# Designing a minibinder for a Solirubrobacter diguanylate cyclase

How can a small helical protein grip a surface that mixes greasy side chains, charged groups and exposed backbone? Burying hydrocarbon is favorable, but polar groups stripped of water need new partners. This site on a sensor domain-containing diguanylate cyclase from Solirubrobacter poses that problem.

Target: MIDGLADPRRLAALAESGLIDTPPEAAFDRVTRLVAEVLHVPVALFTLVTADRQVFKSSVGVGDLRETPLSHSFCRHVVESGAPLEVVDARSHPKVHDNPSIIEHGIVAYLGVPLTTSDGIRLGALCAIDHEPRQWTGRDHGVLEDLAGAAMAEVELRRANRAVAEAAAELHFAATHDSLTRLGNRRALLEDLGQLLSEKRVATFALLDVHGMRAVNDQHGHQAGDELLMRLARRLETALVGDGHVYRLGGVQLCALLAETGPAASRIVSAASGALRSEEHAVGCRAATVELPREAKSVASVLRLADARLARYGHVATARA

Starting binder: MEVLKYLIRRLFFALRFSPDKFSKEERREIKEEQKRIHKLLQRGLSSEELRRIRERLRRKYAR

A model of the two together, with the target as the first chain:
């Protein structure tokens, strides 16, 4: 309990809340305005308490002040205890009578309730402050608790929306990337190639078939073959940076979409083939290219032509299948 | 974060295959920028660093 402000789970929740050092927002400004209007107080704060300071996500009655050190915070006591703090007159209150905010900011009366997540994490406090002594009523408590609950419902919705967006991004990433090599997968290639063809873009498709991997698998196990393919994929990606986008279609078939054509594309493909060789493992690469849109105008025809060209040039290496 | 690296790579795919939107000099500059960013991505950057890189690139090449 005494170390509650520094709790790593609490600090992570604060960082993920989107409330620290972010621009003002109507949802929270409405809450502090209602506190000030309904309770008839000159100051209302929606306060986040970090390990070393308090930050006002929303405020009424404090001008340009947006944060203070923890030494000036009454809200820290709400976070530490997890219970409301009621102060009739701070100048004689046992917890806060020596707080610099009494002199520097004129805080005399204070009522604060915790801003608590659905899983029990206390982010800060919603509070009402007066510059003269005040007897807080049960109605005052109820209003603050209701408004704090409404504000936290907004915070919880934001957390849920972010979690959904992150899960969707992860699913999309998994749907478009090869799990072993982290290159674009077959789906990613089909989408990108289809887009280039529909837009009639000038480009080169290169099919890159790695041979010799069966022998590596047979001799050293599938884990060793997988590790080799991962290394070759990294080398290919590095070799083509700036020149093209690389994919794994499956097994030992890699490919690239190149922005160049003609001799420039041939030089890039030679570099790609070199990146996919390993003398140590007797692994090499056969390549075939298709120029878009000149030689093929559909995804299916690009792939068929590339396969046909690979088979014609690859008869030396295909005996290993 | 692999998703952020992916999104940066997708940005460069769009830039590299949209030659009508960029001059010859700009296309050369995009290629060099992609090479510089690739080296940075090898360093294991934080999620915040990756977000800043992505936002800078989006602003720089907006069309």
């Amino acid at each position: 309990m005494i170390d509650g402000l520094a709790d790593p789970r609490r600090l992570a929740a604060l960082a993920e809340s989107g409330l620290i050092d972010t621009p003002p927002e109507a949802a929270f400004d409405r809450v502090t305005r209602l506190v000030a209007e309904v309770l008839h107080v000159p100051v209302a704060l929606f306060t986040l308490v970090t390990a070393d300071r308090q930050v006002f996500k929303s405020s009424v009655g404090v001008g340009d002040l947006r944060e203070t050190p923890l030494s000036h915070s009454f809200c820290r006591h709400v976070v530490e205890s997890g219970a409301p703090l009621e102060v009739v007159d701070a100048r004689s209150h046992p917890k806060v009578h020596d707080n610099p905010s009494i002199i520097e900011h004129g805080i005399v009366a204070y009522l604060g309730v915790p801003l608590t997540t659905s899983d029990g994490i206390r982010l800060g406090a919603l509070c009402a402050i007066d510059h003269e002594p005040r007897q807080w009523t049960g109605r005052d408590h109820g209003v603050l608790e209701d408004l704090a609950g409404a504000a936290m419902a907004e915070v919880e919705l934001r957390r849920a929306n972010r979690a959904v967006a992150e899960a969707a991004a992860e699913l999309h990433f998994a749907a478009t990337h090869d799990s072993l090599t982290r290159l674009g997968n077959r789906r990613a290639l089909l989408e990108d190639l289809g887009q280039l063809l529909s837009e009639k873009r000038v480009a080169t498709f290169a099919l890159l078939d790695v041979h010799g991997m069966r022998a590596v698998n047979d001799q050293h196990g599938h884990q060793a073959g997988d590790e080799l393919l991962m290394r070759l994929a990294r080398r290919l990606e590095t070799a083509l940076v700036g020149d093209g986008h690389v994919y794994r279609l499956g097994g030992v078939q890699l490919c690239a979409l190149l922005a160049e054509t003609g001799p420039a594309a041939s030089r890039i493909v030679s570099a790609a083939s070199g990146a996919l060789r390993s003398e140590e493992h007797a692994v090499g690469c056969r390549a075939a290219t298709v120029e878009l849109p000149r030689e093929a105008k559909s995804v299916a025809s690009v792939l068929r032509l590339a396969d046909a060209r690979l088979a014609r040039y690859g008869h030396v290496a295909t005996a290993r299948a | 974060m692999e998703v952020l690296k992916y999104l940066i790579r997708r940005l460069f795919f769009a830039l590299r295959f949209s030659p009508d939107k960029f001059s010859k000099e700009e296309r050369r500059e995009i290629k060099e920028e992609q090479k510089r960013i690739h080296k940075l991505l090898q360093r294991g950057l934080s999620s915040e660093e990756l977000r800043r890189i992505r936002e800078r690139l989006r602003r720089k090449y907006a069309r």

The binder has 63 residues, so all three-digit residue numbers belong to the target. Structures and binding changes alike are computed, not measured. Each mutant is built on and compared with the running best, initially the starting binder.

## Y6S, R9K and P19R

What happens with Y6S and R9K in the binder's first helix and P19R in its loop?

Result: Predicted affinity rises, and this mutant becomes the running best. Tyr6 lies against target Phe173 and His177; Ser6 keeps the Phe173 contact and hydrogen-bonds to His177. Where Arg9 and Pro19 only graze the target, Lys9 and Arg19 form salt bridges with Glu237 and Glu260, respectively. These charge pairs plausibly help, though no mutation is tested alone.

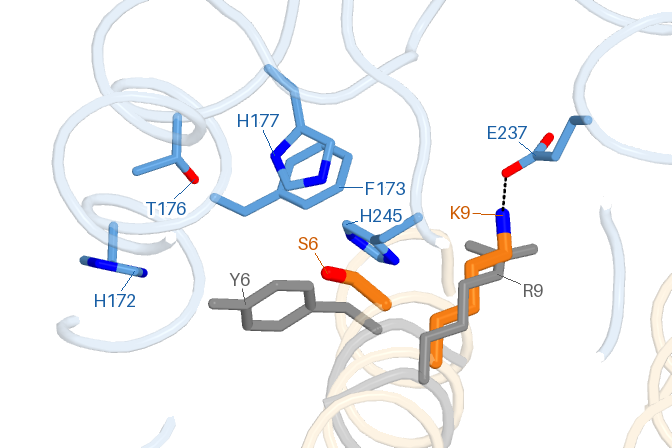
Y6S and R9K are shown near target Phe173, His177 and Glu237, with old side chains gray, new ones orange and target residues blue. In every panel, a dashed line is a polar contact in that particular model; a bond that most other predictions lack is treated as absent in the text.

## S6K and K31P

How does the binder fare with S6K in the first helix and K31P in the second?

Result: The mutant comes out far behind in the prediction. It cannot be placed reliably on the target, so its contacts are unknown. In the running best, Ser6 hydrogen-bonds to target His177 and Lys31 pairs with Asp243. Proline removes that positive charge and may distort the helix, while Lys6 may also fit poorly.

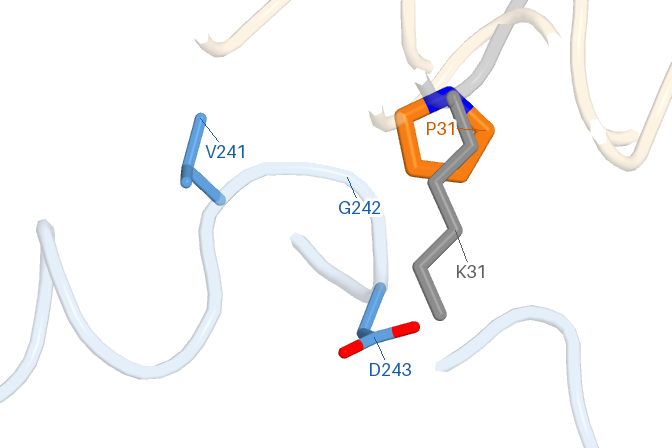
K31P is overlaid on the earlier design's pose, beside target Val241, Gly242 and Asp243.

## F17V and S18A

What follows from F17V and S18A, where the first helix meets the loop?

Result: A large loss is predicted, and no dependable binding arrangement emerges. Phe17 normally rests in a hydrophobic patch of target Leu196, Ala203, Leu257, Leu258 and Ala259, whereas Ser18 only brushes Arg201. Valine's shorter reach is therefore the likelier cause.

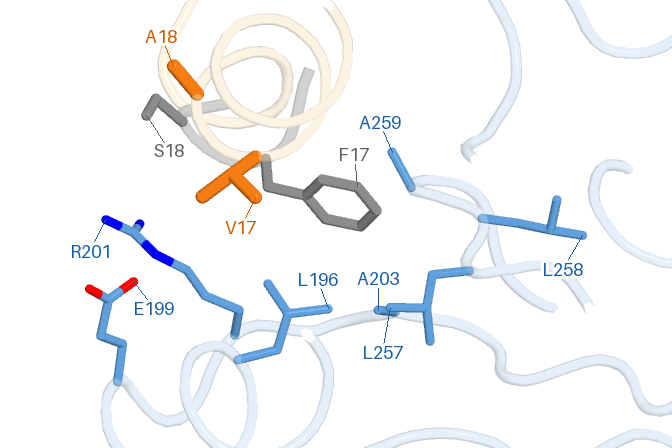
F17V and S18A are superimposed on the earlier design's pose, near target Leu196, Arg201 and Leu257.

## K5Y, R28Q and Q34S

Do K5Y in the first helix and R28Q and Q34S in the second change the prediction?

Result: Predicted binding is about the same, and the running best stays. Positions 5 and 28 make no lasting target contact before or after. Gln34 touches target Val241 and hydrogen-bonds to the Gly242 backbone; Ser34 bonds to the Val241 backbone instead. Binder Glu2 also gains a salt bridge with Arg182, and Lys35 meets Gly242, without a net benefit.

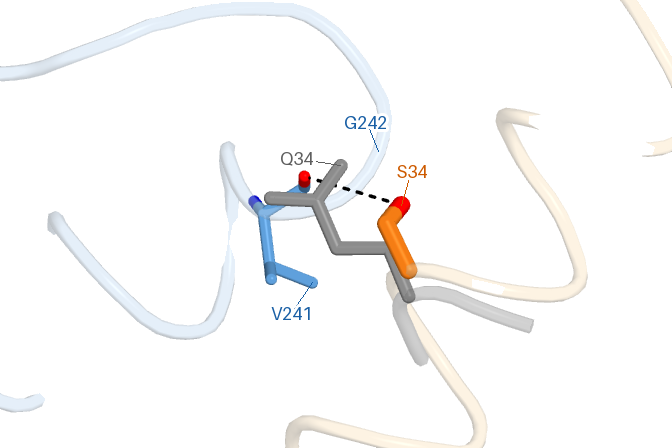
Q34S is shown beside target Val241 and Gly242.

## K9R, R10Q and F13M

What is the effect of K9R, R10Q and F13M, all in the first helix?

Result: This mutant is expected to be a much weaker binder. Arg9 preserves the salt bridge to target Glu237, but Gln10 loses the one Arg10 makes with Asp192. Met13 retains the contacts of Phe13 with Asp192 and His245 but misses Leu196. Lost charge pairing and thinner hydrophobic packing could both contribute.

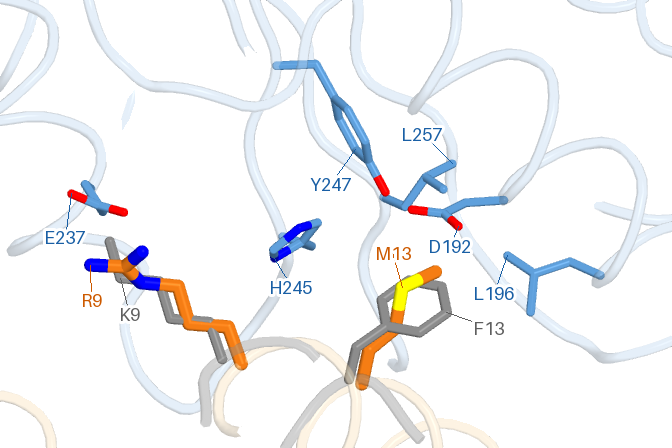
F13M and K9R appear with target Asp192, Leu196, Glu237 and His245.

## R10Q and Q34S

How does R10Q fare when paired with Q34S?

Result: The pair is predicted to impair binding. Neutral Gln10 gives up the salt bridge to target Asp192 and only skims His245. Ser34 scarcely reaches Val241 and Gly242, losing glutamine's backbone hydrogen bond. Since an earlier mutant tolerates Q34S, suspicion falls mainly on R10Q, although the serine there keeps a hydrogen bond.

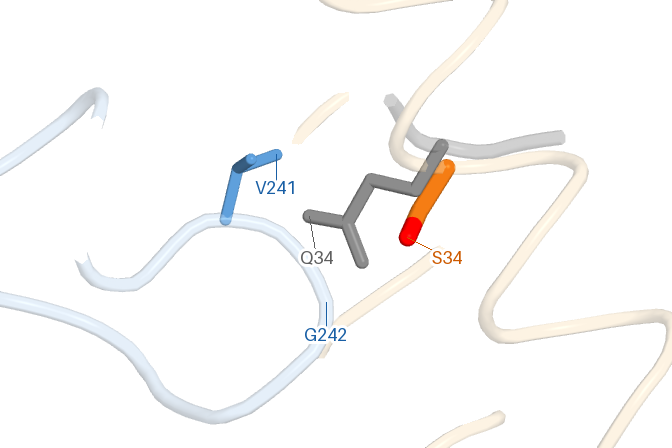
Target Val241 and Gly242 are drawn next to Q34S.

## F17I and Q42S

Where does the prediction place F17I combined with Q42S in the second helix?

Result: It comes out behind the running best. Ile17 keeps the backbone hydrogen bond to target Arg201 but reaches only Leu196 in the hydrophobic patch, and binder Phe13 loses its own Leu196 contact. Ser42 drops a marginal contact with Thr238, while Glu2 gains a salt bridge to Arg182. Hydrophobicity alone seems insufficient at position 17; the ring's size and shape probably matter.

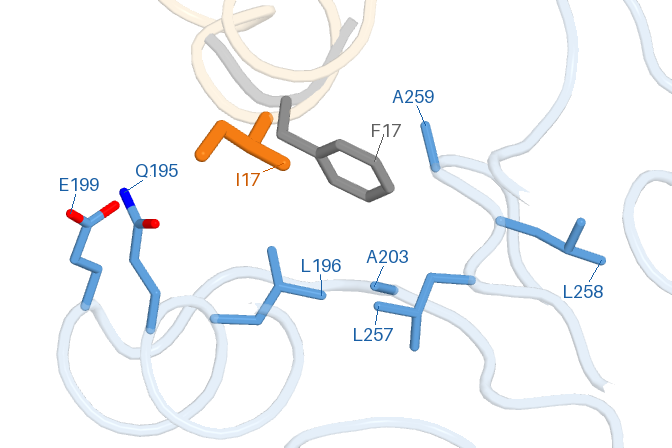
F17I is shown among target Leu196, Ala203, Leu257, Leu258 and Ala259.

## S6Y, R16L and Q34S

What happens when S6Y restores the original tyrosine, alongside R16L in the first helix and Q34S?

Result: Predicted affinity holds roughly level, and the mutations are not kept. Tyr6 lies against target Phe173 and His177 without serine's hydrogen bond. Leu16 trades arginine's hydrogen bond to the Gly242 backbone for broader packing across Gly242, Asp243, Gly244 and Ala259. Ser34 largely lets go of Val241 and Gly242, while binder Lys35 meets Val241. Added packing may offset the lost hydrogen bonds.

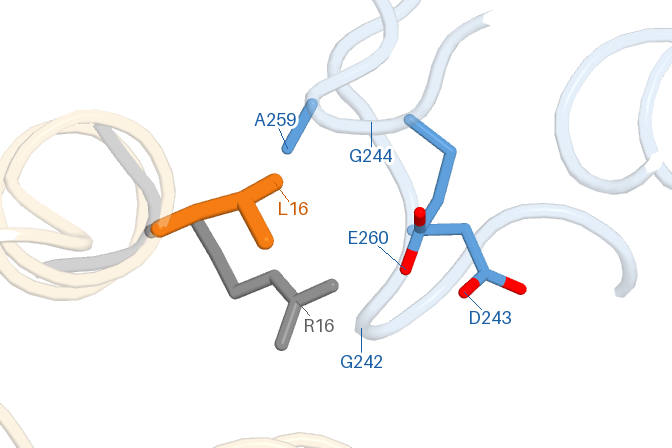
R16L appears with target Gly242, Asp243, Gly244 and Ala259.

## K31R and H38Y

What do K31R and H38Y do on the second helix?

Result: Little changes in predicted binding, so the running best stands. Like lysine, Arg31 touches target Gly242 and pairs with Asp243. Tyr38 keeps histidine's hydrogen bond to Thr238 and contact with Val241, adding packing against Glu237 and Thr238. Both replacements appear to do the same jobs as the originals.

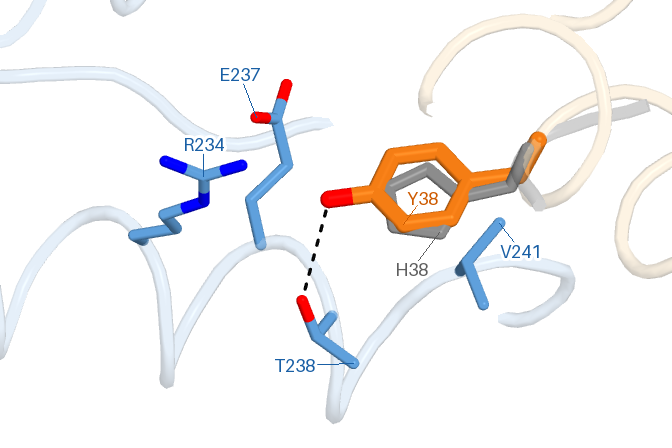
H38Y is shown with target Glu237, Thr238 and Val241.

## R10K and K31L

How does the interface respond to R10K and K31L?

Result: Predicted affinity falls sharply. Lys10 is still positive, yet hardly touches target Asp192, perhaps because it lacks arginine's reach. Leu31 stays against Gly242 but cannot form a salt bridge with Asp243, and Gln34 loses its backbone hydrogen bond. New contacts from binder Phe13 to Leu257 and Gln42 to Thr238 apparently cannot compensate for the broken charge pairs.

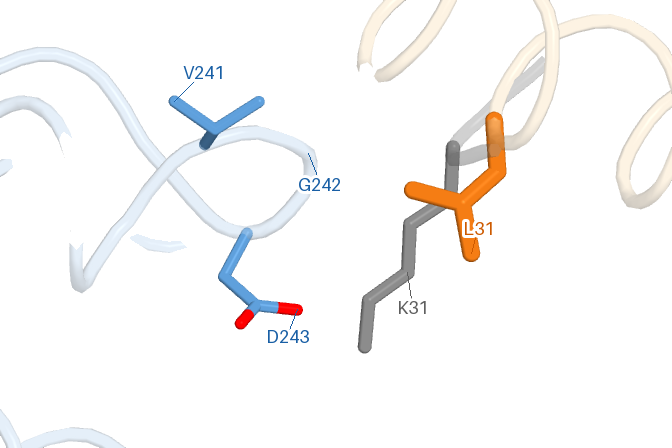
K31L is drawn beside target Val241, Gly242 and Asp243.

## L4P and R28Q

What comes of L4P, near the start of the first helix, together with R28Q?

Result: The pair is predicted to improve binding, and this mutant becomes the running best. Neither position engages the target consistently, before or after, and binder Ser6 loses its hydrogen bond to His177. The contacts do not explain the gain. Proline is generally easier to accommodate in a helix's first turn than in its middle, which may be why it is tolerated here.

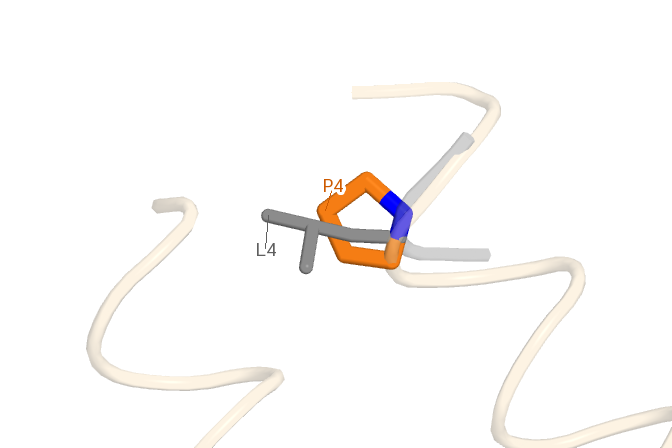
L4P is shown with no target residue near enough to draw.

## K5Y and S18A

Does combining K5Y with the loop mutation S18A make a difference?

Result: The mutant is expected to bind about as well as the running best and is not carried forward. Position 5 stays off the interface, and Ala18 brushes target Arg201 where serine has no stable contact. Binder Gln34 loses its hydrogen bond to the Gly242 backbone, suggesting that this bond is dispensable.

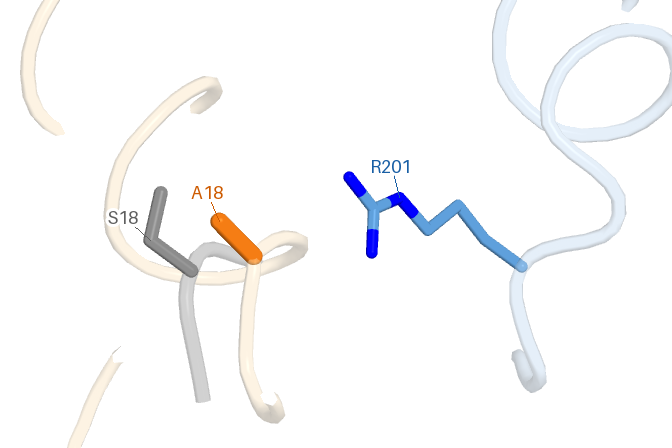
S18A appears next to target Arg201.

## F17V and K24E

What happens when F17V is paired with K24E in the second helix?

Result: The predicted loss is large. Val17 touches target Leu196, Arg201 and Ala259 but misses Ala203, Leu257 and Leu258. The binder shifts: Phe13 leaves Asp192 and meets Gly244, Leu257 and Leu258, Arg19 loses its salt bridge to Glu260, and Lys31 comes away from Gly242. Position 24 has no persistent contact in either form, so the missing ring is the likelier cause, though the charge reversal could contribute.

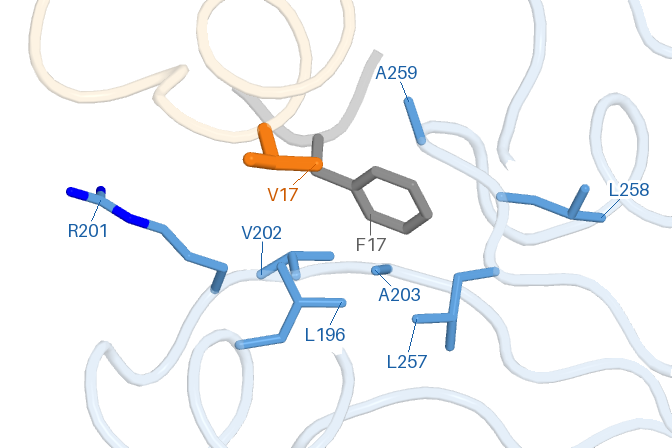
F17V is shown with target Leu196, Arg201, Ala203, Leu257, Leu258 and Ala259.

## R10Q and F17V

How do R10Q and F17V behave together?

Result: They are predicted to impair binding severely. The mutant has no trustworthy modelled position on the target. It lacks both the charge that pairs with Asp192 and the ring that covers the hydrophobic patch, which probably leaves the first helix poorly anchored.

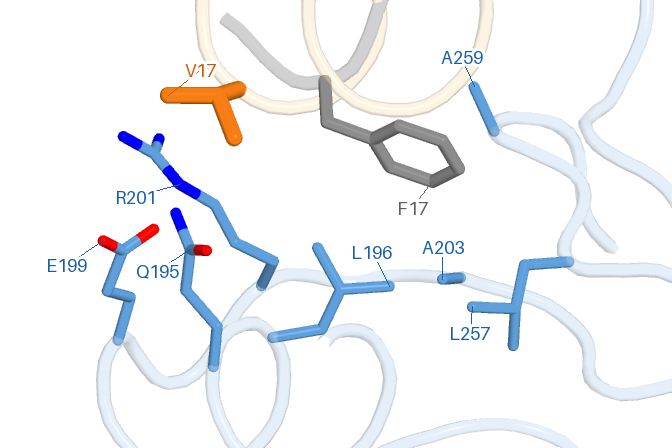
F17V is laid onto the earlier design's pose, near target Leu196, Ala203, Leu257 and Ala259.

## The final design

The best design overall carries L4P, Y6S, R9K, P19R and R28Q. It comes out far ahead of the starting binder in the prediction, with a confidently modelled interface.

Final binder: MEVPKSLIKRLFFALRFSRDKFSKEERQEIKEEQKRIHKLLQRGLSSEELRRIRERLRRKYAR

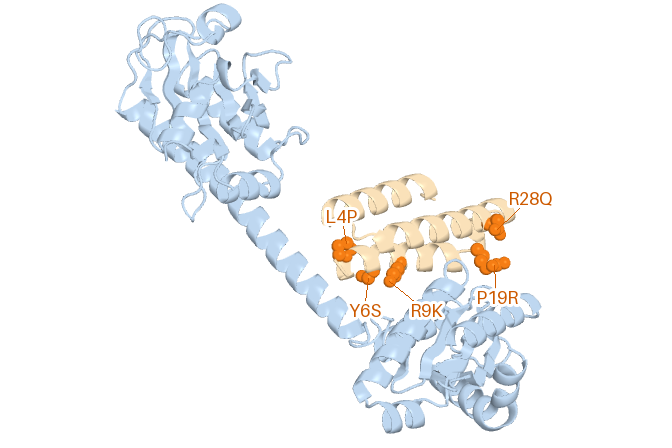
The final complex shows the target in pale blue and the binder in pale orange, with side chains that differ from the start as orange spheres.

## What this target wants from a binder

The predictions favor a hydrophobic center surrounded by charge pairs, although each position's role is inferred from combined mutations. Binder position 17 appears to need a large side chain such as phenylalanine to span target Leu196, Ala203 and Leu257 through Ala259. Beside it, Phe13 covers Leu196 and His245.

Around this center, the favored arrangement has arginine at position 10 facing Asp192, and lysine or arginine at position 31 facing Asp243. Lys9 and Arg19 meet Glu237 and Glu260, while the binder's acidic Glu2 and Asp20 pair with Arg182 and Arg201. Val3 adds packing against Phe173. Positions 6, 16, 34 and 38 look more accommodating, accepting tyrosine, leucine, serine and tyrosine, respectively, in the combinations tried.

The predictions argue against valine or isoleucine at position 17, glutamine or even lysine at position 10, and proline or leucine at position 31. Every mutant carrying one of these is expected to bind more weakly than the design it comes from.